A tryptophan set in a β-strand is the most distinctive residue of this site on imidazole glycerol phosphate synthase subunit HisH 1. The site also includes a tyrosine, a methionine, glycine-containing loops and several charged side chains. All structures and binding effects described here come from computation, and none is an experimental observation.

The target sequence is: MIALIDYKAGNLNSVAKAFEKIGAINFIAKNPKDLQKADKLLLPGVGSFKEAMKNLKELGFIEALKEQVLVQKKPILGICLGMQLFLERGYEGGVCEGLGFIEGEVVKFEEDLNLKIPHMGWNELEILKQDPLYQGINNKSDFYFVHSFYVKCKDEFVSAKAQYGHKFVASLQKDRIFATQFHPEKSQNLGLKLLENFARL

The starting design, an 84-residue minibinder, is: SEELRRLVQKLERLKIPYETMQELAEFYGERAQEELEDAARTQGRRRREAEALIVANRGEVVFLQGLVVETARAIAETQALIGQ

Backbone model:
């Protein structure tokens, strides 16, 4: 049973529909105590790093997430903004502390590289290691991206990269903490396969 | 035919950005409305912060709606080619 964390950052309906389509039992967790019932957690989201961390704090999710993820070792998947919040800090509008599950930071794409920002569209992955999420998914498969910021972290956590002006981290794994910068819930059949692999953990 | 299959696949892949941009525009519009309500109840620095967020969120809505229009044109063009 997967808890979809509702911290007012959007994207819940698309994720819920994706899990329904693959037959994965899920529920929307509106309160920190709801996380205890779940076997796995999903942190979705779009929008601002700073506002998202403010919402998580005000709703009481910070300590509950740390307990369920770091102490209870429940699998968690962060999608897009949810991935970024796993890092130690973000720089949208100034320095903001993240959840700190993964060492590193979140920075904006450089505009002076003739890049259209945000990065929006289908882009292929360079899959770098045997991450359980990629079982049955070929290297160079396409996934859907929409983001203006990207993760910088140690190579040991990186499970896939993508190219947009330069290589950037497309997904992470540290123990049972998984994250994708792309939106598997919007990436059609291969995205559904990735979510199914997560659900089976 | 293979060309028809390619056009149908192109159409299905175009629907993803179209729907995503609409969803994001709705999200940022809701955020702007919440900040508008906050600004009405706050003063000083907190009010100025809320007003800045209103402007930023409404800017995202306008940007995303422009992309929705562009994508809708690409969808219509692809549909026309399929009808040939």
């Amino acid at each position: 049973m997967i808890a979809l964390i509702d911290y007012k950052a959007g994207n819940l309906n698309s994720v819920a529909k994706a899990f329904e389509k693959i037959g994965a039992i899920n529920f929307i967790a509106k309160n920190p105590k709801d996380l205890q019932k779940a076997d796995k957690l999903l942190l979705p989201g779009v929008g601002s790093f700073k506002e998202a961390m403010k919402n998580l704090k005000e709703l009481g999710f910070i300590e509950a997430l740390k307990e369920q993820v770091l102490v209870q070792k429940k699998p968690i998947l962060g999608i897009c903004l949810g991935m970024q919040l796993f890092l130690e800090r973000g720089y949208e509008g100034g320095v903001c502390e993240g959840l700190g599950f993964i060492e590193g930071e979140v920075v904006k794409f450089e505009e002076d590289l003739n890049l259209k920002i945000p990065h929006m569209g289908w882009n292929e992955l360079e899959i770098l290691k045997q991450d359980p999420l990629y079982q049955g998914i070929n290297n160079k498969s396409d996934f859907y991206f929409v983001h203006s910021f990207y993760v910088k972290c140690k190579d040991e956590f990186v499970s896939a990269k993508a190219q947009y002006g330069h290589k950037f981290v497309a997904s992470l794994q540290k123990d049972r903490i998984f994250a994708t910068q792309f939106h598997p819930e919007k990436s059609q059949n291969l995205g559904l396969k990735l979510l199914e692999n997560f659900a089976r953990l | 035919s293979e060309e028809l299959r390619r056009l149908v696949q192109k159409l299905e892949r175009l629907k993803i950005p179209y729907e995503t941009m609409q969803e994001l525009a709705e999200f940022y519009g809701e955020r702007a409305q919440e900040e508008l309500e906050d600004a009405a109840r706050t003063q000083g620095r907190r009010r100025r912060e809320a007003e800045a967020l209103i402007v930023a969120n409404r800017g995202e809505v306008v940007f995303l709606q422009g992309l929705v229009v562009e994508t809708a044109r690409a969808i219509a063009e692809t549909q026309a080619l399929i009808g040939q």

The binder's first helix supplies most of the interface. At one end, its R13, I16, P17 and T20 meet a patch formed by target W122, D142, Y144 and K186. Further along, binder L24, F27 and Y28 rest on the target loops carrying A9, G10, V46 and G47. From the second helix, F63 and L67 reach target P118 and M120. Mutations always refer to the binder, and each trial is compared with the running best, initially the starting design.

If G66A is introduced, the predicted verdict for binding is severe impairment. G66, in the second helix, has no stable contact with the target, whereas the alanine grazes target M120 and Y144 and the binder adopts a different pose. The original arrangement may leave no room for even a methyl group here.

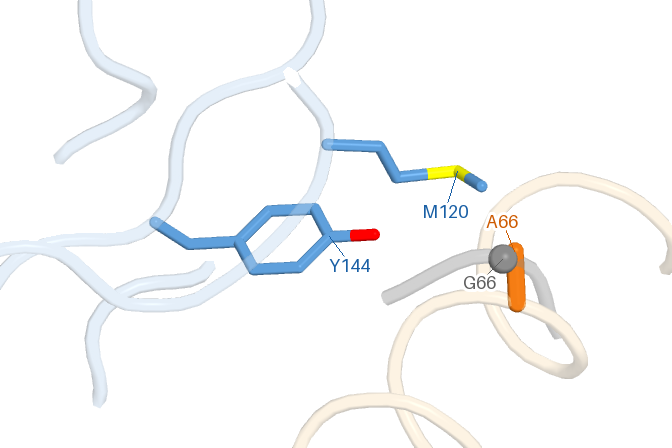
G66A near target M120 and Y144, with the old binder laid onto the new pose, the old side chain in gray, the new one in orange and target residues in blue. Only one of the repeated predictions is pictured each time, with dashes for its possible hydrogen bonds; a bond that most other predictions lack is treated as absent in the text.

The M21I/L53E variant is predicted to bind the target far worse. Position 21, in the first helix, lies against target M120 with either side chain, while position 53, in the second, loses a faint contact with target E51. The pose shifts, and binder E12 loses its backbone hydrogen bond to target Q188. A poorly fitting branched isoleucine or repulsion between the glutamates could be responsible, but the trial cannot separate them.

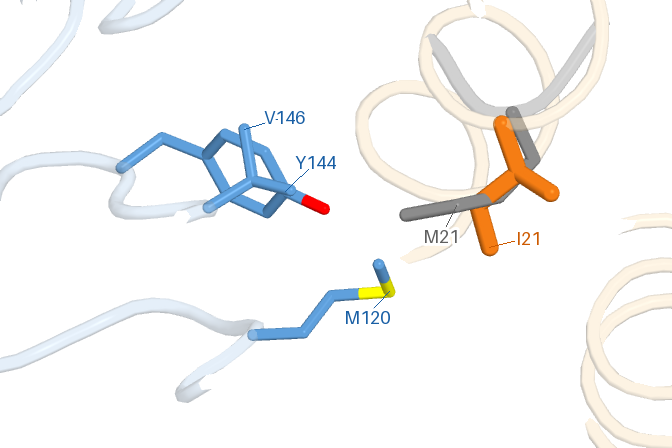
M21I beside target M120, Y144 and V146.

Swapping in E23T is expected to leave a much weaker binder. E23, in the first helix, forms a hydrogen bond with target S14 and a salt bridge with target K186. The threonine variant cannot be placed reliably on the target, so its contacts offer no explanation. One possibility is that the β-branched side chain unsettles the helix here.

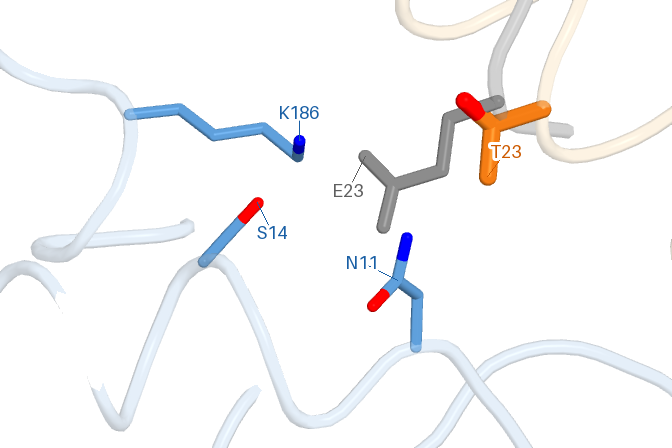
E23T with target N11, S14 and K186.

Modelled engagement of the target intensifies with E35H/L67Q, which becomes the running best. In the first helix, E35 holds a negative charge close to target E51, and histidine replaces that pairing with a hydrogen bond. Glutamine at 67 rests on target M120 as leucine does, and binder F63 now reaches M120 too. Relief of charge repulsion is a plausible cause, although neither mutation is tested alone.

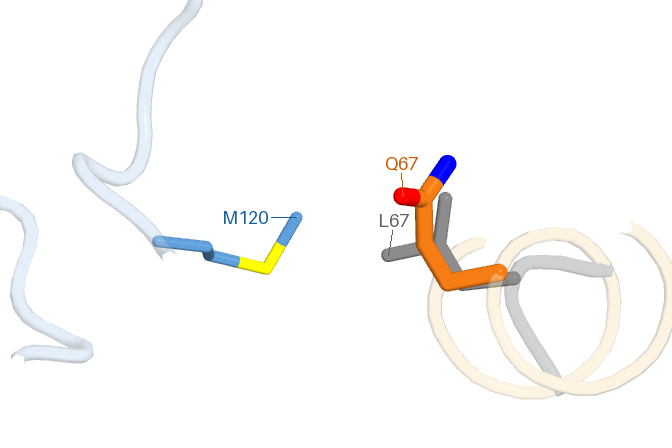
L67Q next to target M120.

With F27E, the computed verdict is a large loss of binding. The phenylalanine ring covers target A9, G10, V46 and G47, whereas glutamate retains only G10 and adds a hydrogen bond to the backbone of target N11. Binder R31 also exchanges its salt bridge to target E51 for hydrogen bonds to the loop backbones. These polar contacts apparently cannot replace a broad, flat ring lying against small residues.

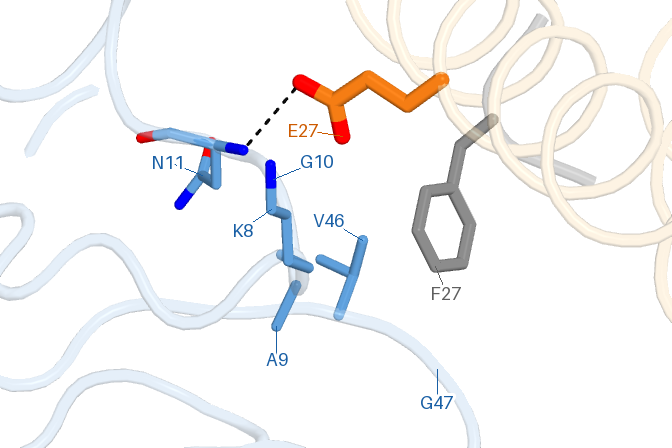
F27E among target K8, A9, G10, N11, V46 and G47.

The T20W variant is predicted to bind worse. Tryptophan keeps the threonine's contacts with target Y144 and K186 and extends to V146 and H183. Despite some gains nearby, binder I16 loses its packing against target W122 and Y144, and binder F27 loses target G47. The large ring seems to win its contacts at the expense of its neighbours.

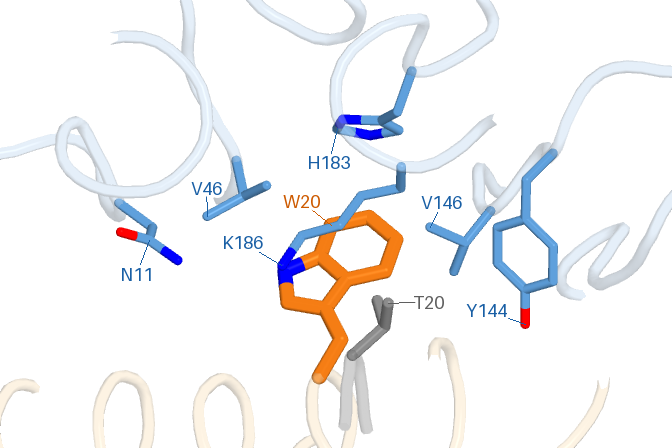
T20W with target N11, V46, Y144, V146, H183 and K186.

Introducing L64Y is expected to give a stronger binder, and the mutation is carried forward. L64, in the second helix, makes no lasting contact, while tyrosine brushes target P118, M120 and V146. Elsewhere, binder I16 gains contact with target Q188, and binder R31 loses its salt bridge to target E51. The longer side chain may help cover the edge of a nonpolar patch, though such light contacts explain the gain only in part.

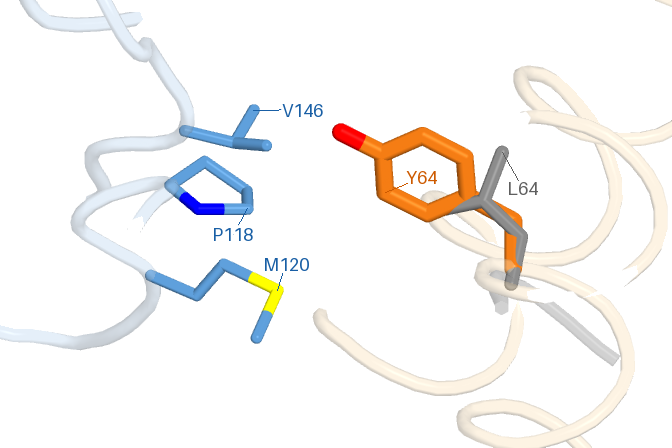
L64Y near target P118, M120 and V146.

Predicted engagement by the R13Y/T20D variant is essentially unchanged, so the pair is not kept. Tyrosine at 13 preserves the arginine's contacts with target W122 and replaces its salt bridge to target D142 with packing and a hydrogen bond. Aspartate at 20 retains the threonine's packing, adding a hydrogen bond to target Y144 and a salt bridge to target K186. The cost of stripping water from the aspartate may offset these bonds, or the two mutations may cancel.

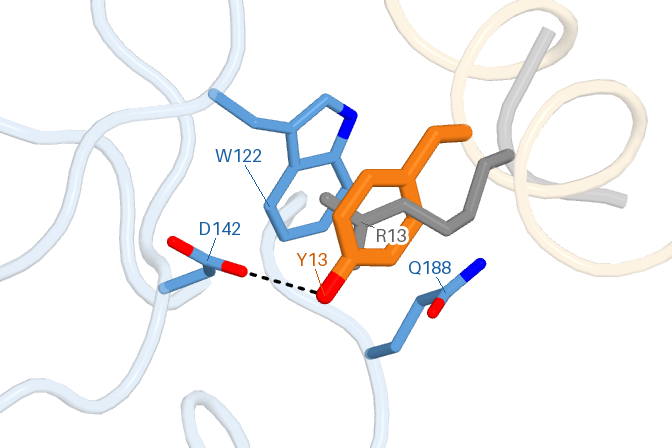
R13Y beside target W122, D142 and Q188.

If E23L is introduced, the prediction is no appreciable change in binding, and the running best stands. The salt bridge to target K186 gives way to glancing contacts with target S14 and K186, while binder N57 gains a hydrogen bond to target E51. The bridge thus appears dispensable in this background, which suggests that lost charge alone does not account for the E23T result. Leucine, unlike threonine, is well suited to a helix.

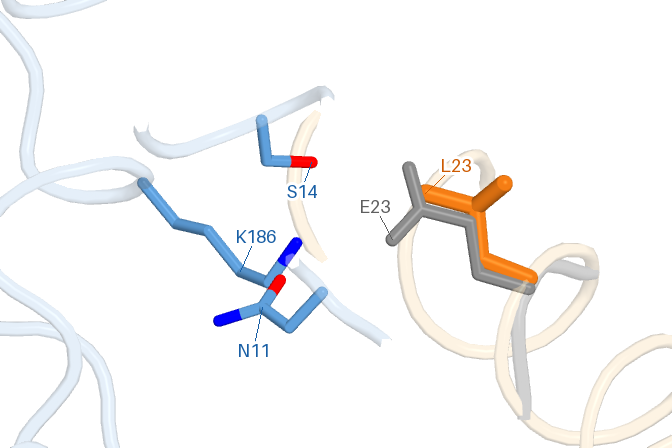
E23L with target N11, S14 and K186.

The Q67K variant is computed to bind about as well as the running best and is set aside. Both side chains lie against target M120, and binder R31 regains its salt bridge to target E51. The methylene groups common to glutamine and lysine probably supply the packing at 67.

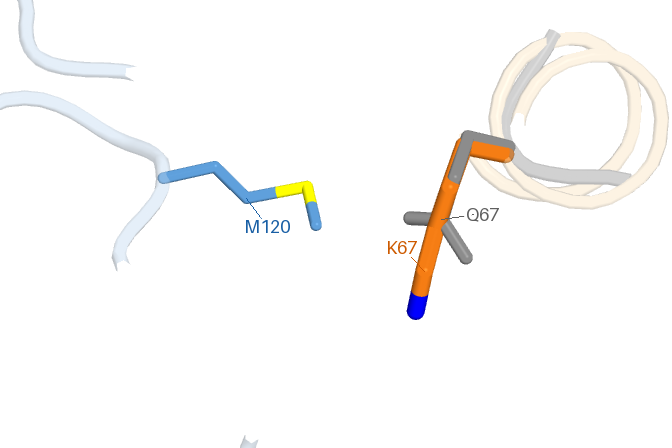
Q67K next to target M120.

Swapping in R31K leaves a binder of similar predicted strength, and arginine is retained. In the running best, this first-helix arginine only skims target K8 and E51, whereas lysine donates a hydrogen bond to the backbone of K8. Such a bond may add little where water competes for the same groups.

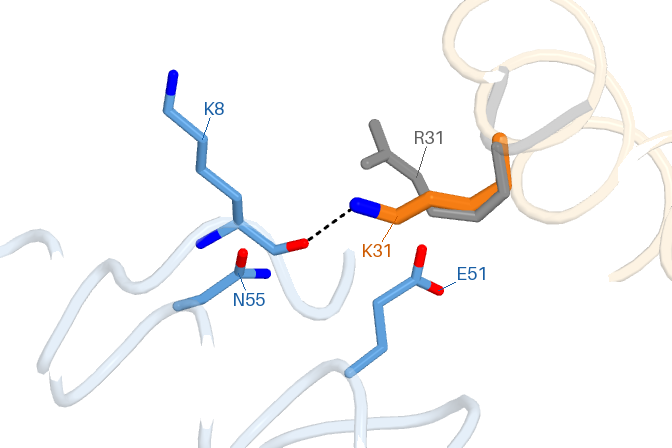
R31K among target K8, E51 and N55.

Modelled engagement holds roughly steady with Q67E, which is not adopted. Glutamate maintains the glutamine's contact with target M120 and adds a salt bridge to target K116. Since neutral, positive and negative side chains fare alike, charge seems to matter little at this position.

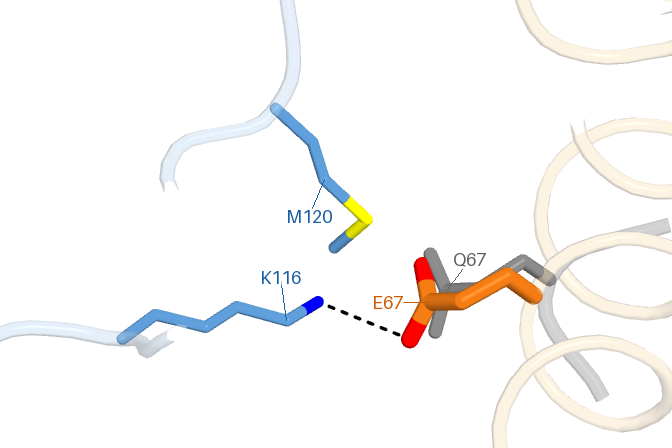
Q67E with target K116 and M120.

For P17F/E23Q, the predicted verdict is little change in binding, leaving the running best in place. Proline at 17 touches only target Y144, while phenylalanine also reaches M120 and G121. Glutamine at 23 turns the salt bridge with target K186 into a hydrogen bond. Contacts nearby rearrange, with binder R13 gaining a hydrogen bond to target Q188 but losing its backbone bond to W122, and binder I16 leaving target Y144. Gains and losses may simply balance.

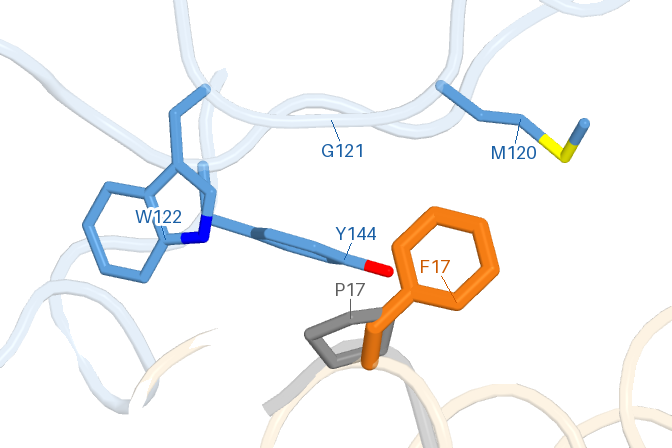
P17F beside target M120, G121, W122 and Y144.

The E12H/E34F variant is expected to bind about equally well, and neither of these first-helix mutations is kept. Position 12 trades its backbone hydrogen bond to target Q188 for a faint contact, and position 34 loses its slight contact with target K8. The salt bridge between binder R31 and target E51 returns. Both mutated positions appear peripheral.

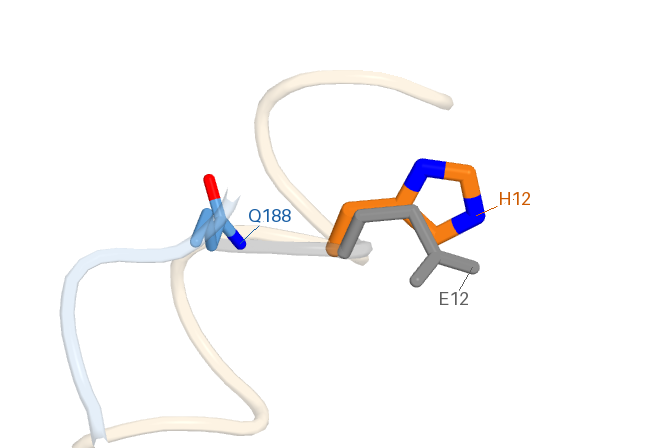
E12H near target Q188.

Substituting P17H yields a stronger binder in the prediction, and this variant becomes the running best. Histidine keeps the proline's packing against target Y144, adds a hydrogen bond to it and reaches target M120. Binder R13 and I16 rearrange much as they do with P17F/E23Q, and binder H35 and N57 gain contacts with target E51. Removing proline may favor the helix, but phenylalanine removes it too. The hydrogen bond to Y144 is therefore a plausible distinction, although the accompanying E23Q clouds the comparison.

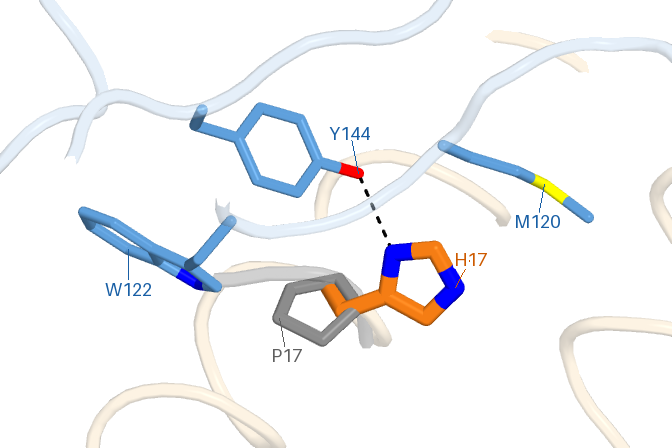
P17H beside target M120, W122 and Y144.

Computed engagement by the R31F variant stays about level, so the mutation is not carried forward. Phenylalanine gives up the arginine's salt bridge to target E51 and settles against target A9 and V46. Binder F27 meanwhile loses target A9 and G47 and picks up N11, suggesting that the two rings compete for the same surface.

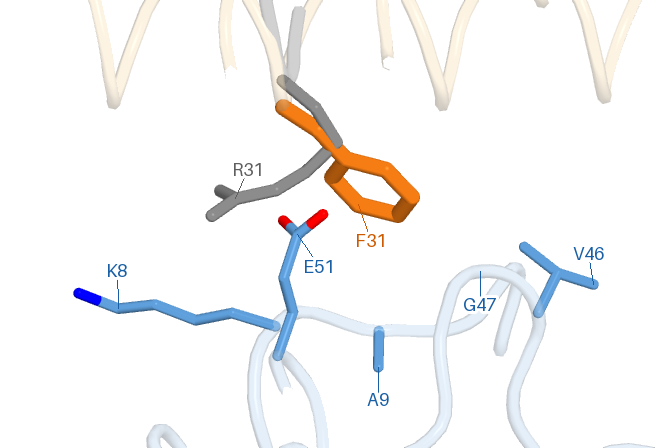
R31F among target K8, A9, V46, G47 and E51.

The best design overall carries P17H/E35H/L64Y/L67Q. It is predicted to bind far better than the starting design, and its interface is modelled with confidence.

Its sequence is: SEELRRLVQKLERLKIHYETMQELAEFYGERAQEHLEDAARTQGRRRREAEALIVANRGEVVFYQGQVVETARAIAETQALIGQ

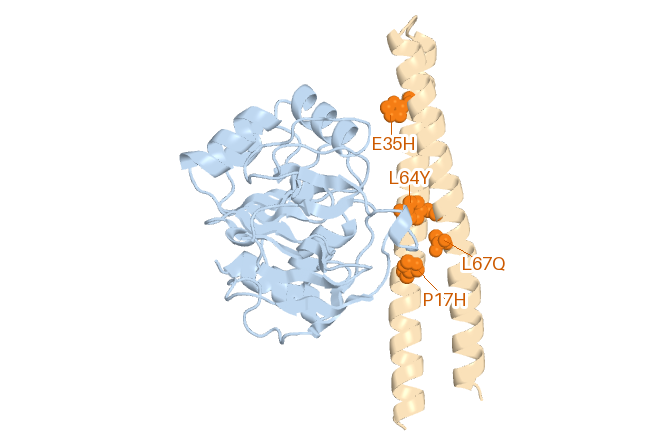
The final complex, with the target in pale blue, the binder in pale orange and the side chains that differ from the start as orange spheres.

Against this target, the predictions favor a long helix that joins two patches. At one, binder R13 and I16 cover target W122, a compact residue at 20 sits against target Y144 and K186, and histidine at 17 offers Y144 both a ring and a hydrogen bond. At the other, nonpolar and aromatic residues at binder positions 24, 27 and 28 cover the target's glycine-containing loops, with the clearest evidence for F27. Near target E51, a hydrogen-bond donor at 35 appears preferable to an acid. Binder M21, F63 and Q67 surround target M120, and tyrosine is favored over leucine at 64.

Binder positions 31 and 67 accept varied side chains, and 23 tolerates leucine or, in a paired trial, glutamine. The predictions disfavor enlarging G66 even to alanine, placing tryptophan at 20, threonine at 23 or glutamate at 27, and combining M21I with L53E. An added salt bridge or a larger ring does not by itself improve predicted binding, so each new contact is best weighed against those it displaces.